# Side-chain swaps in a nanobody against pyocin activator protein PrtN

The target was pyocin activator protein PrtN from Alteromonadaceae.

Target sequence: MENITLSLLANFGSVIIPFKDIVDKYFNISFDTAVSQAKAGYISLDIFRLTNRQKAPYLVHVDDLSQLLQSKRQEASDNLYELTSTL

Starting nanobody, numbered sequentially rather than by an antibody scheme: QVQLQESGGGLVQAGGSLRLSCAASGRTRYLGYMGWFRQAPGKEREFVATIFLNSGRTYYTDSVKGRFTISRDNAKNTVYLQMNSLKPDDTAVYYCAARYDPLYFSVDESAYRYWGQGTQVTVSS

Co-folded model of the target and the binder:
Amino acid sequence: MENITLSLLANFGSVIIPFKDIVDKYFNISFDTAVSQAKAGYISLDIFRLTNRQKAPYLVHVDDLSQLLQSKRQEASDNLYELTSTL
Amino acid sequence: QVQLQESGGGLVQAGGSLRLSCAASGRTRYLGYMGWFRQAPGKEREFVATIFLNSGRTYYTDSVKGRFTISRDNAKNTVYLQMNSLKPDDTAVYYCAARYDPLYFSVDESAYRYWGQGTQVTVSS
Repeated sequence: MENITLSLLANFGSVIIPFKDIVDKYFNISFDTAVSQAKAGYISLDIFRLTNRQKAPYLVHVDDLSQLLQSKRQEASDNLYELTSTL
Repeated sequence: QVQLQESGGGLVQAGGSLRLSCAASGRTRYLGYMGWFRQAPGKEREFVATIFLNSGRTYYTDSVKGRFTISRDNAKNTVYLQMNSLKPDDTAVYYCAARYDPLYFSVDESAYRYWGQGTQVTVSS
């Protein structure tokens, strides 16, 4: 298990994270917009619900959030390397 | 930090099939999407297909839906494009492309960071 996944588990307290908590922490759009875009495939997190009932929360697996965050970190590292290599 | 190498291009008659391969090497672990673009002579490069490496979710341009299938082999860091029912209009240089995970997904070529050198596909009538 990767270190960032362990940190996310410690921070969120669960392997299944409410999508609303992710949107509230990391997004700058409304929750309804975020859900609509995720369902249409425009957000790189797969959301799901455990039941069909209308009030069931949308959820994200911690491994998927970990992958997204690690991809963003690697992208930032590559951007910095390219910048410092051209100075 | 990532190199992409295409293979599998060639000459094929209309109605035929080809399978393109793209092997990724280097720092590939956290790539988000790999896919294919193509450029026909005298035209702008256009999106063909891409796959979300984490979940296997696929995206296709309308003109190839039902004929082309993108797939992945994560153990080999390789994606494939199975091209069936080929038409002369499919003639192009096919480029493999890769990107990191975005917050908001796009098929625009400007979103893709790494590119292969391309493989020629020629479909004769």

All structures and binding outcomes described here were computed rather than measured.

## Y104W

With Y104W, binding was expected to increase relative to the starting design. In the binder's CDR3, tyrosine and tryptophan both rested against target I29, Q37 and I43, and the larger ring may have covered this partly hydrophobic patch more fully.

Nearby, binder L103 gained contact with target I43 and L45, and the backbone of binder P102 traded its hydrogen bond to target S44 for one to K72. Binder Y33 and S55 lost their hydrogen bonds to target S44 and D46, respectively. This mutant became the template, the best design so far and the base for subsequent swaps.

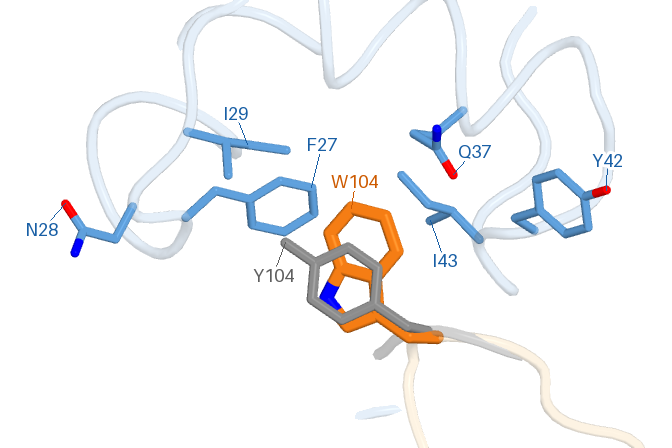
Y104W, with the old side chain in gray, the new one in orange, and target residues including I29, Q37 and I43 in blue. Each close-up shows one of several predicted models, with close polar atoms joined by dashes; only those that persist from model to model count as bonds in the text.

## Y114T

Predicted binding worsened sharply with Y114T. The binder's CDR3 tyrosine had hydrogen-bonded to D78 on a target helix, whereas the mutant could not be placed reliably on the target. Threonine also carries a hydroxyl, but probably held it too close to the backbone to reach.

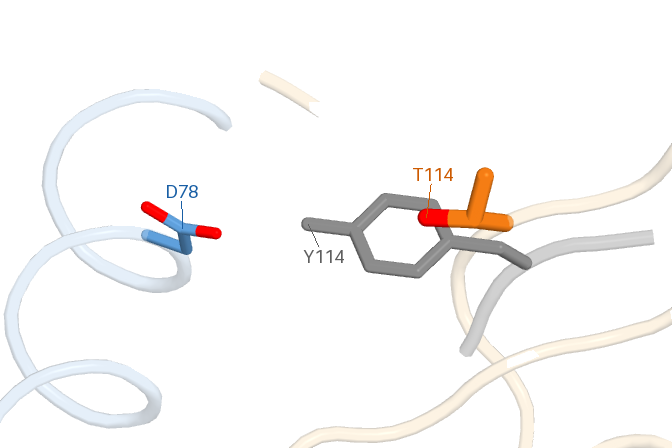
Y114T beside target D78.

## L103D

Benchmarked against the template, L103D ranked far lower for predicted binding. Binder L103 had nestled among target F27, I43, L45 and L68, with a backbone-to-backbone hydrogen bond to S44. No dependable complex emerged with aspartate, plausibly because burying a charge among hydrophobic groups is costly.

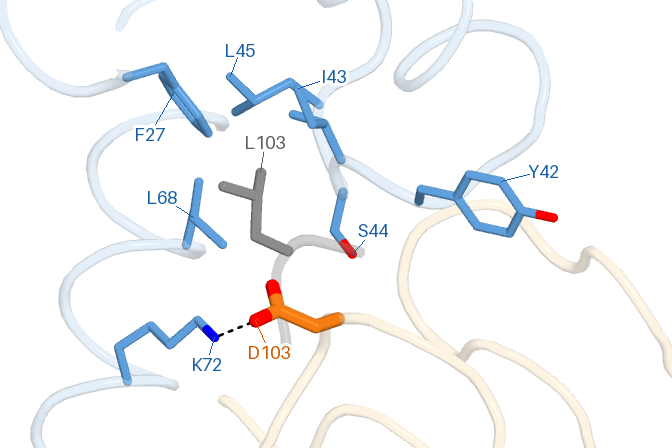
L103D with target F27, I43, S44, L45 and L68.

## Y59V

As a variant of the template, Y59V was predicted to be a much weaker binder. This CDR2 tyrosine had hydrogen-bonded to the backbone of target G41. Valine is short and has no polar group to do that job, and the mutant's position on the target was uncertain.

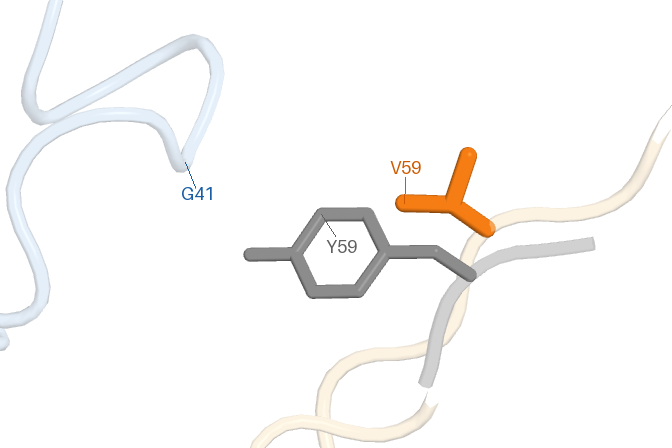
Y59V near target G41.

## Y30Q

With Y30Q, binding was expected to fall far below the template's. In the binder's CDR1, Y30 had hydrogen-bonded to target E2 and Q70, lain along Q67, Q70, S71 and Q74, and bonded to S71 through its backbone. The mutant gave no trustworthy binding arrangement. Glutamine can form hydrogen bonds, so the missing ingredient may have been the broad, rigid ring against the helix.

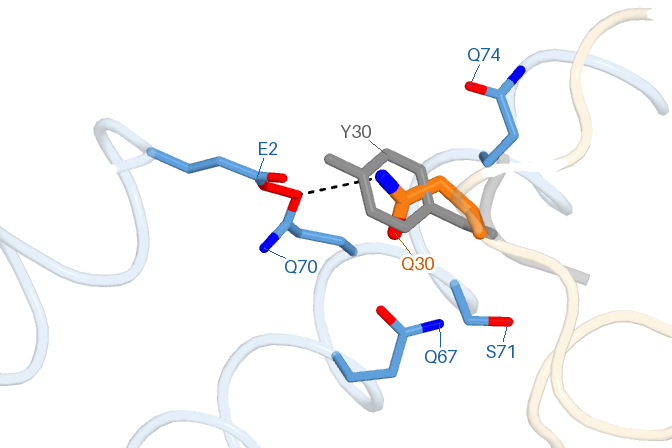
Y30Q with target E2, Q67, Q70, S71 and Q74.

## Y114W

Modelled binding worsened greatly with Y114W. The binder's tryptophan lost the hydrogen bond to target D78 and found no lasting partner. Binder Y33 and S55 recovered their bonds to target S44 and D46, but P102 and L103 gave up the contacts gained with Y104W. Together with Y114T, this suggested that neither a hydroxyl nor a ring sufficed alone: tyrosine's ring put its hydroxyl in the right place.

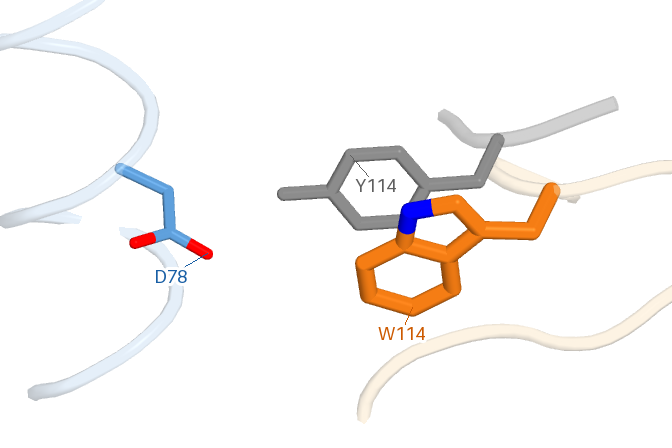
Y114W beside target D78.

## R57F

Against the template, R57F ranked much lower for predicted binding. The binder's CDR2 arginine had formed a salt bridge with target D46 and a hydrogen bond to the I43 backbone. Phenylalanine can make neither and only leaned on target G41. Binder N54 and Y59 also lost their hydrogen bonds to target D64 and G41, respectively, so the arginine may have helped seat the whole loop.

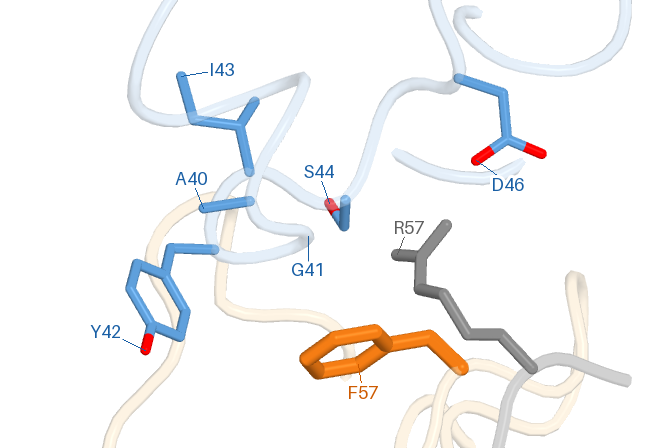
R57F with target G41, I43 and D46.

## D101P

D101P was modelled as a far weaker binder than the template. In the binder's CDR3, D101 had hydrogen-bonded to target S44, touched L68 and bonded to S71 through its backbone. Proline touched L68 and S71 and made a backbone bond to K72, but lost both original hydrogen bonds. Binder L103 also lost its backbone bond to target S44 and its contact with I43. Proline lacks both a carboxylate and a backbone NH, and its rigidity may have reshaped the loop.

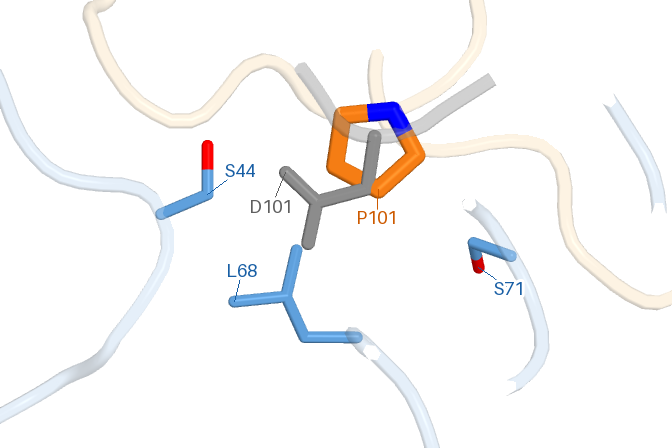
D101P with target S44, L68 and S71.

## D101G

With D101G, binding was expected to drop steeply from the template's level. Glycine removed the binder side chain that had met target S44 and L68, and no reliable complex was obtained. Since a rigid and a flexible replacement both fared badly, the aspartate side chain itself probably mattered.

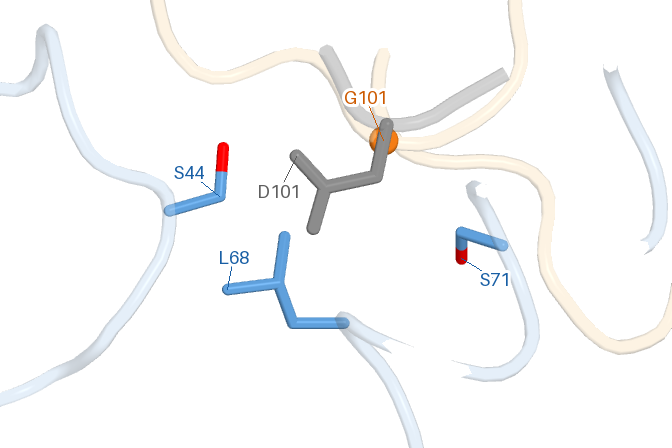
D101G with target S44, L68 and S71.

## S55T

Predicted binding held about level with S55T. At this CDR2 position of the binder, serine and threonine each only grazed target D46, so the extra methyl apparently changed little. Binder N54 gained a contact with target Q67, but the template was retained.

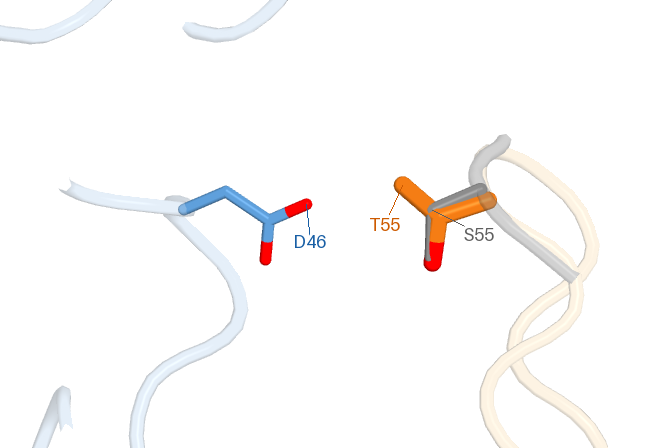
S55T near target D46.

## R113N

Compared with the template, R113N ranked far lower for predicted binding. The binder's CDR3 arginine had hydrogen-bonded to target N79 and formed a salt bridge with E82. The mutant had no well-defined placement. Short, neutral asparagine presumably offered neither the reach nor the charge suited to this acidic helix.

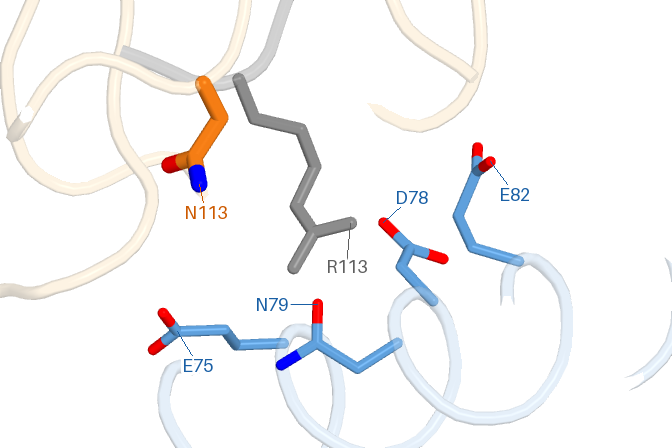
R113N with target E75, D78, N79 and E82.

## R27Y

R27Y was predicted to be a weaker binder than the template. In the binder's CDR1, R27 had formed a salt bridge with target D78, while tyrosine made no persistent contact. Binder P102 and L103 also lost the contacts gained with Y104W, although the three hydrogen bonds lost in that swap returned. Removing a positive charge beside the acidic helix was a likely cause of the decline.

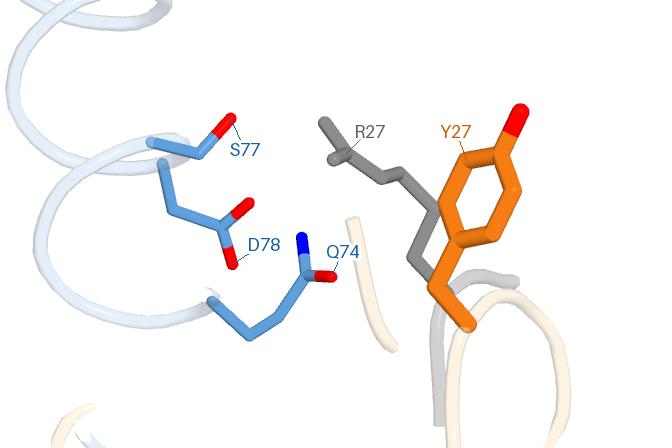
R27Y with target Q74, S77 and D78.

## S55R

With S55R, binding was expected to increase relative to the template. Where the binder's serine had just brushed target D46, arginine formed salt bridges with both D46 and D64. Length and positive charge probably supplied what serine and threonine could not. Binder N54 also gained contact with target Q67, but it had done so with S55T without benefit. S55R joined Y104W in the new template.

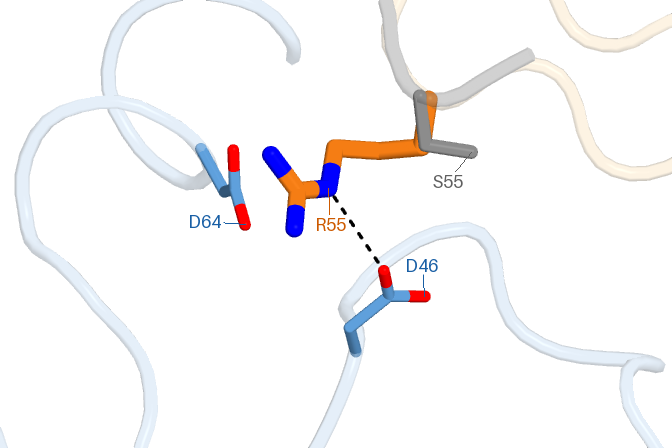
S55R with target D46 and D64.

## L103Y

Computed binding worsened substantially with L103Y. The binder's tyrosine kept leucine's contacts with target F27 and L68 and the backbone bond to S44, but lost I43 and L45. Binder W104 also lost a contact it had been making with target F27. A flat ring with a polar tip seemed to fit this hydrophobic pocket less well than a branched aliphatic chain.

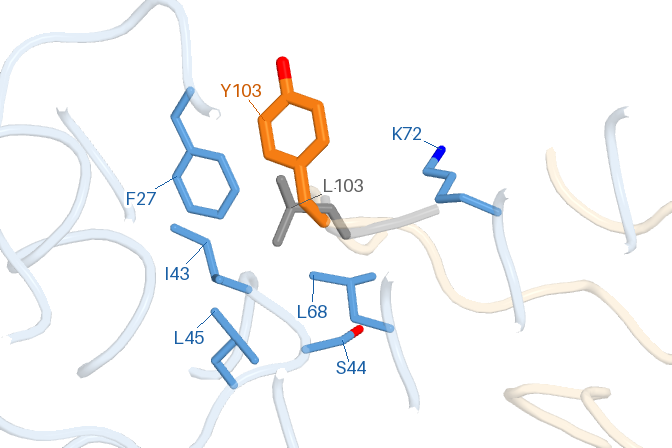
L103Y with target F27, I43, S44, L45 and L68.

## L103W

Set against the template, L103W ranked much lower for predicted binding. The binder's tryptophan kept target F27 and L68 and reached Y26 and L69, but lost I43, L45 and the backbone bond to S44. The bulky ring apparently sat differently in the pocket, and its new hydrophobic contacts did not make up for the old ones.

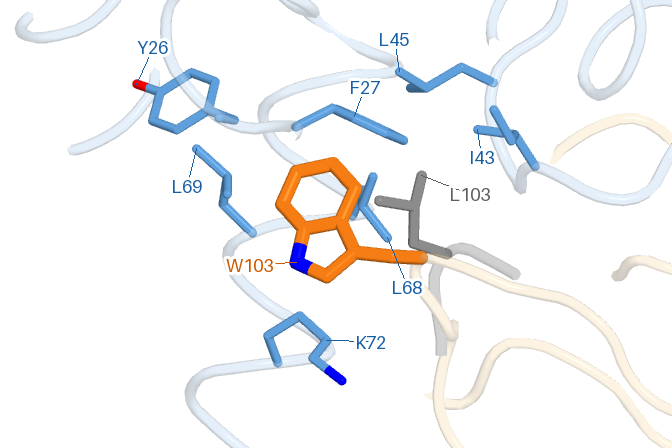
L103W with target Y26, F27, I43, L45, L68 and L69.

## Y59T

Y59T was computed to be a much weaker binder than the template. The binder's threonine lost the bond to the target G41 backbone and made no stable contact. Binder R57 and D101 also lost their hydrogen bonds to target I43 and S44, respectively. As with valine, the side chain was probably too short, and adding a hydroxyl did not rescue it.

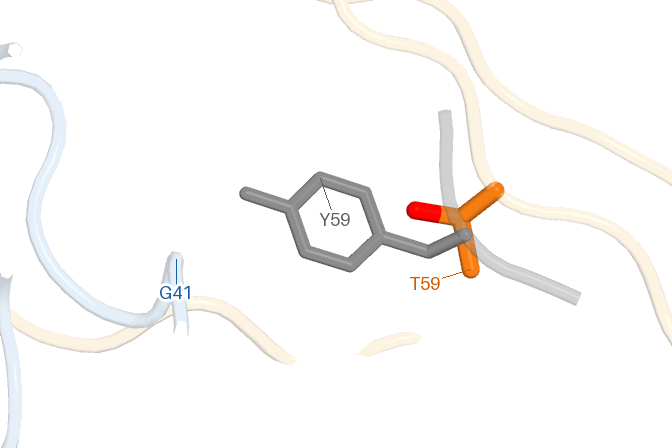
Y59T near target G41.

## R29N

With R29N, binding was expected to decrease relative to the template. In the binder's CDR1, R29 had formed a salt bridge with target E2, whereas asparagine had no consistent partner. The only other change was an added contact between binder R55 and target D46, which pointed to the lost charge pair as the likely cause.

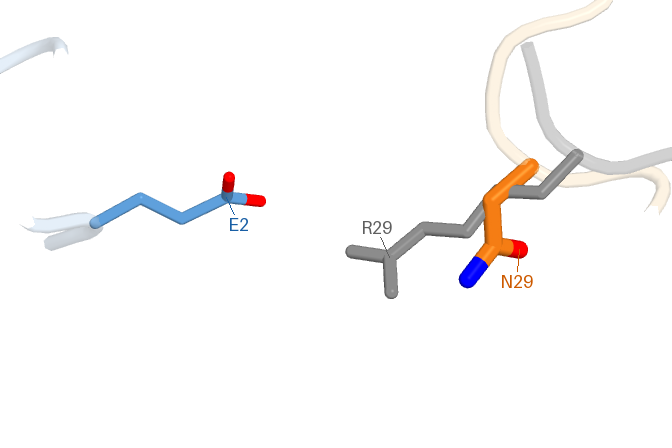
R29N near target E2.

## L103F

Predicted binding worsened with L103F, though less than with the other swaps at this position. Of leucine's target partners, phenylalanine kept only F27, which binder W104 no longer touched. The contacts did not explain the milder penalty, but even a wholly nonpolar ring appeared to fit less well than leucine. The template was retained.

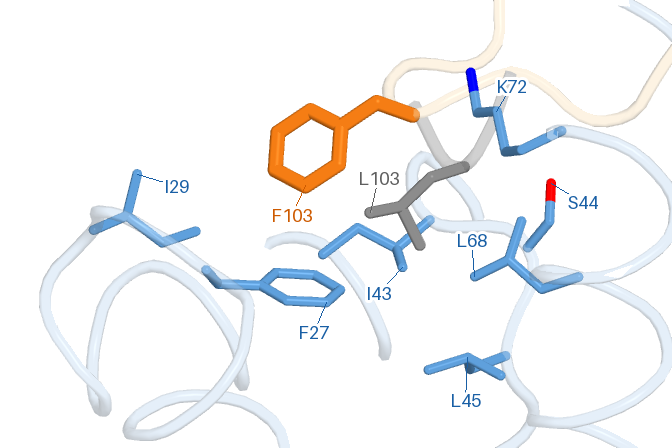
L103F with target F27, I43, S44, L45 and L68.

## The final design

The best design carried Y104W and S55R. It ranked far above the starting nanobody for predicted binding, with moderate confidence in the modelled interface.

Final sequence: QVQLQESGGGLVQAGGSLRLSCAASGRTRYLGYMGWFRQAPGKEREFVATIFLNRGRTYYTDSVKGRFTISRDNAKNTVYLQMNSLKPDDTAVYYCAARYDPLWFSVDESAYRYWGQGTQVTVSS

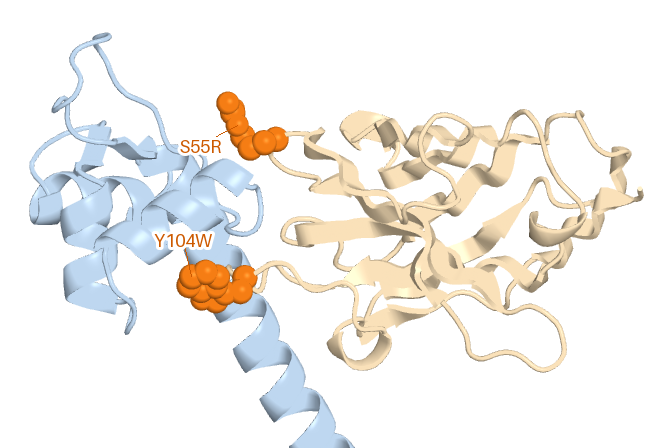
The whole final complex, with the target in pale blue, the binder in pale orange and the side chains that differ from the start as orange spheres.

## What the predictions favor against PrtN

The predictions favor a hydrophobic center in the binder's CDR3: leucine at 103 among target F27, I43, L45 and L68, and tryptophan at 104 against target F27, I29, Q37 and I43. Aspartate at binder 101 supports this loop by bonding to target S44 and S71.

Around that center, they favor long, positive side chains facing the target's acids. Binder R27 pairs with target D78, R29 with E2, R55 with D46 and D64, R57 with D46, and R113 with E82. Binder tyrosines supply reach and hydrogen bonds, with Y30 along the target's Q70–Q74 stretch, Y59 at the G41 backbone and Y114 at D78.

The swaps to avoid, by these predictions, are aspartate or aromatic rings at binder 103, proline or glycine at 101, neutral replacements for the arginines, shorter side chains in place of those three tyrosines, and tryptophan at 114.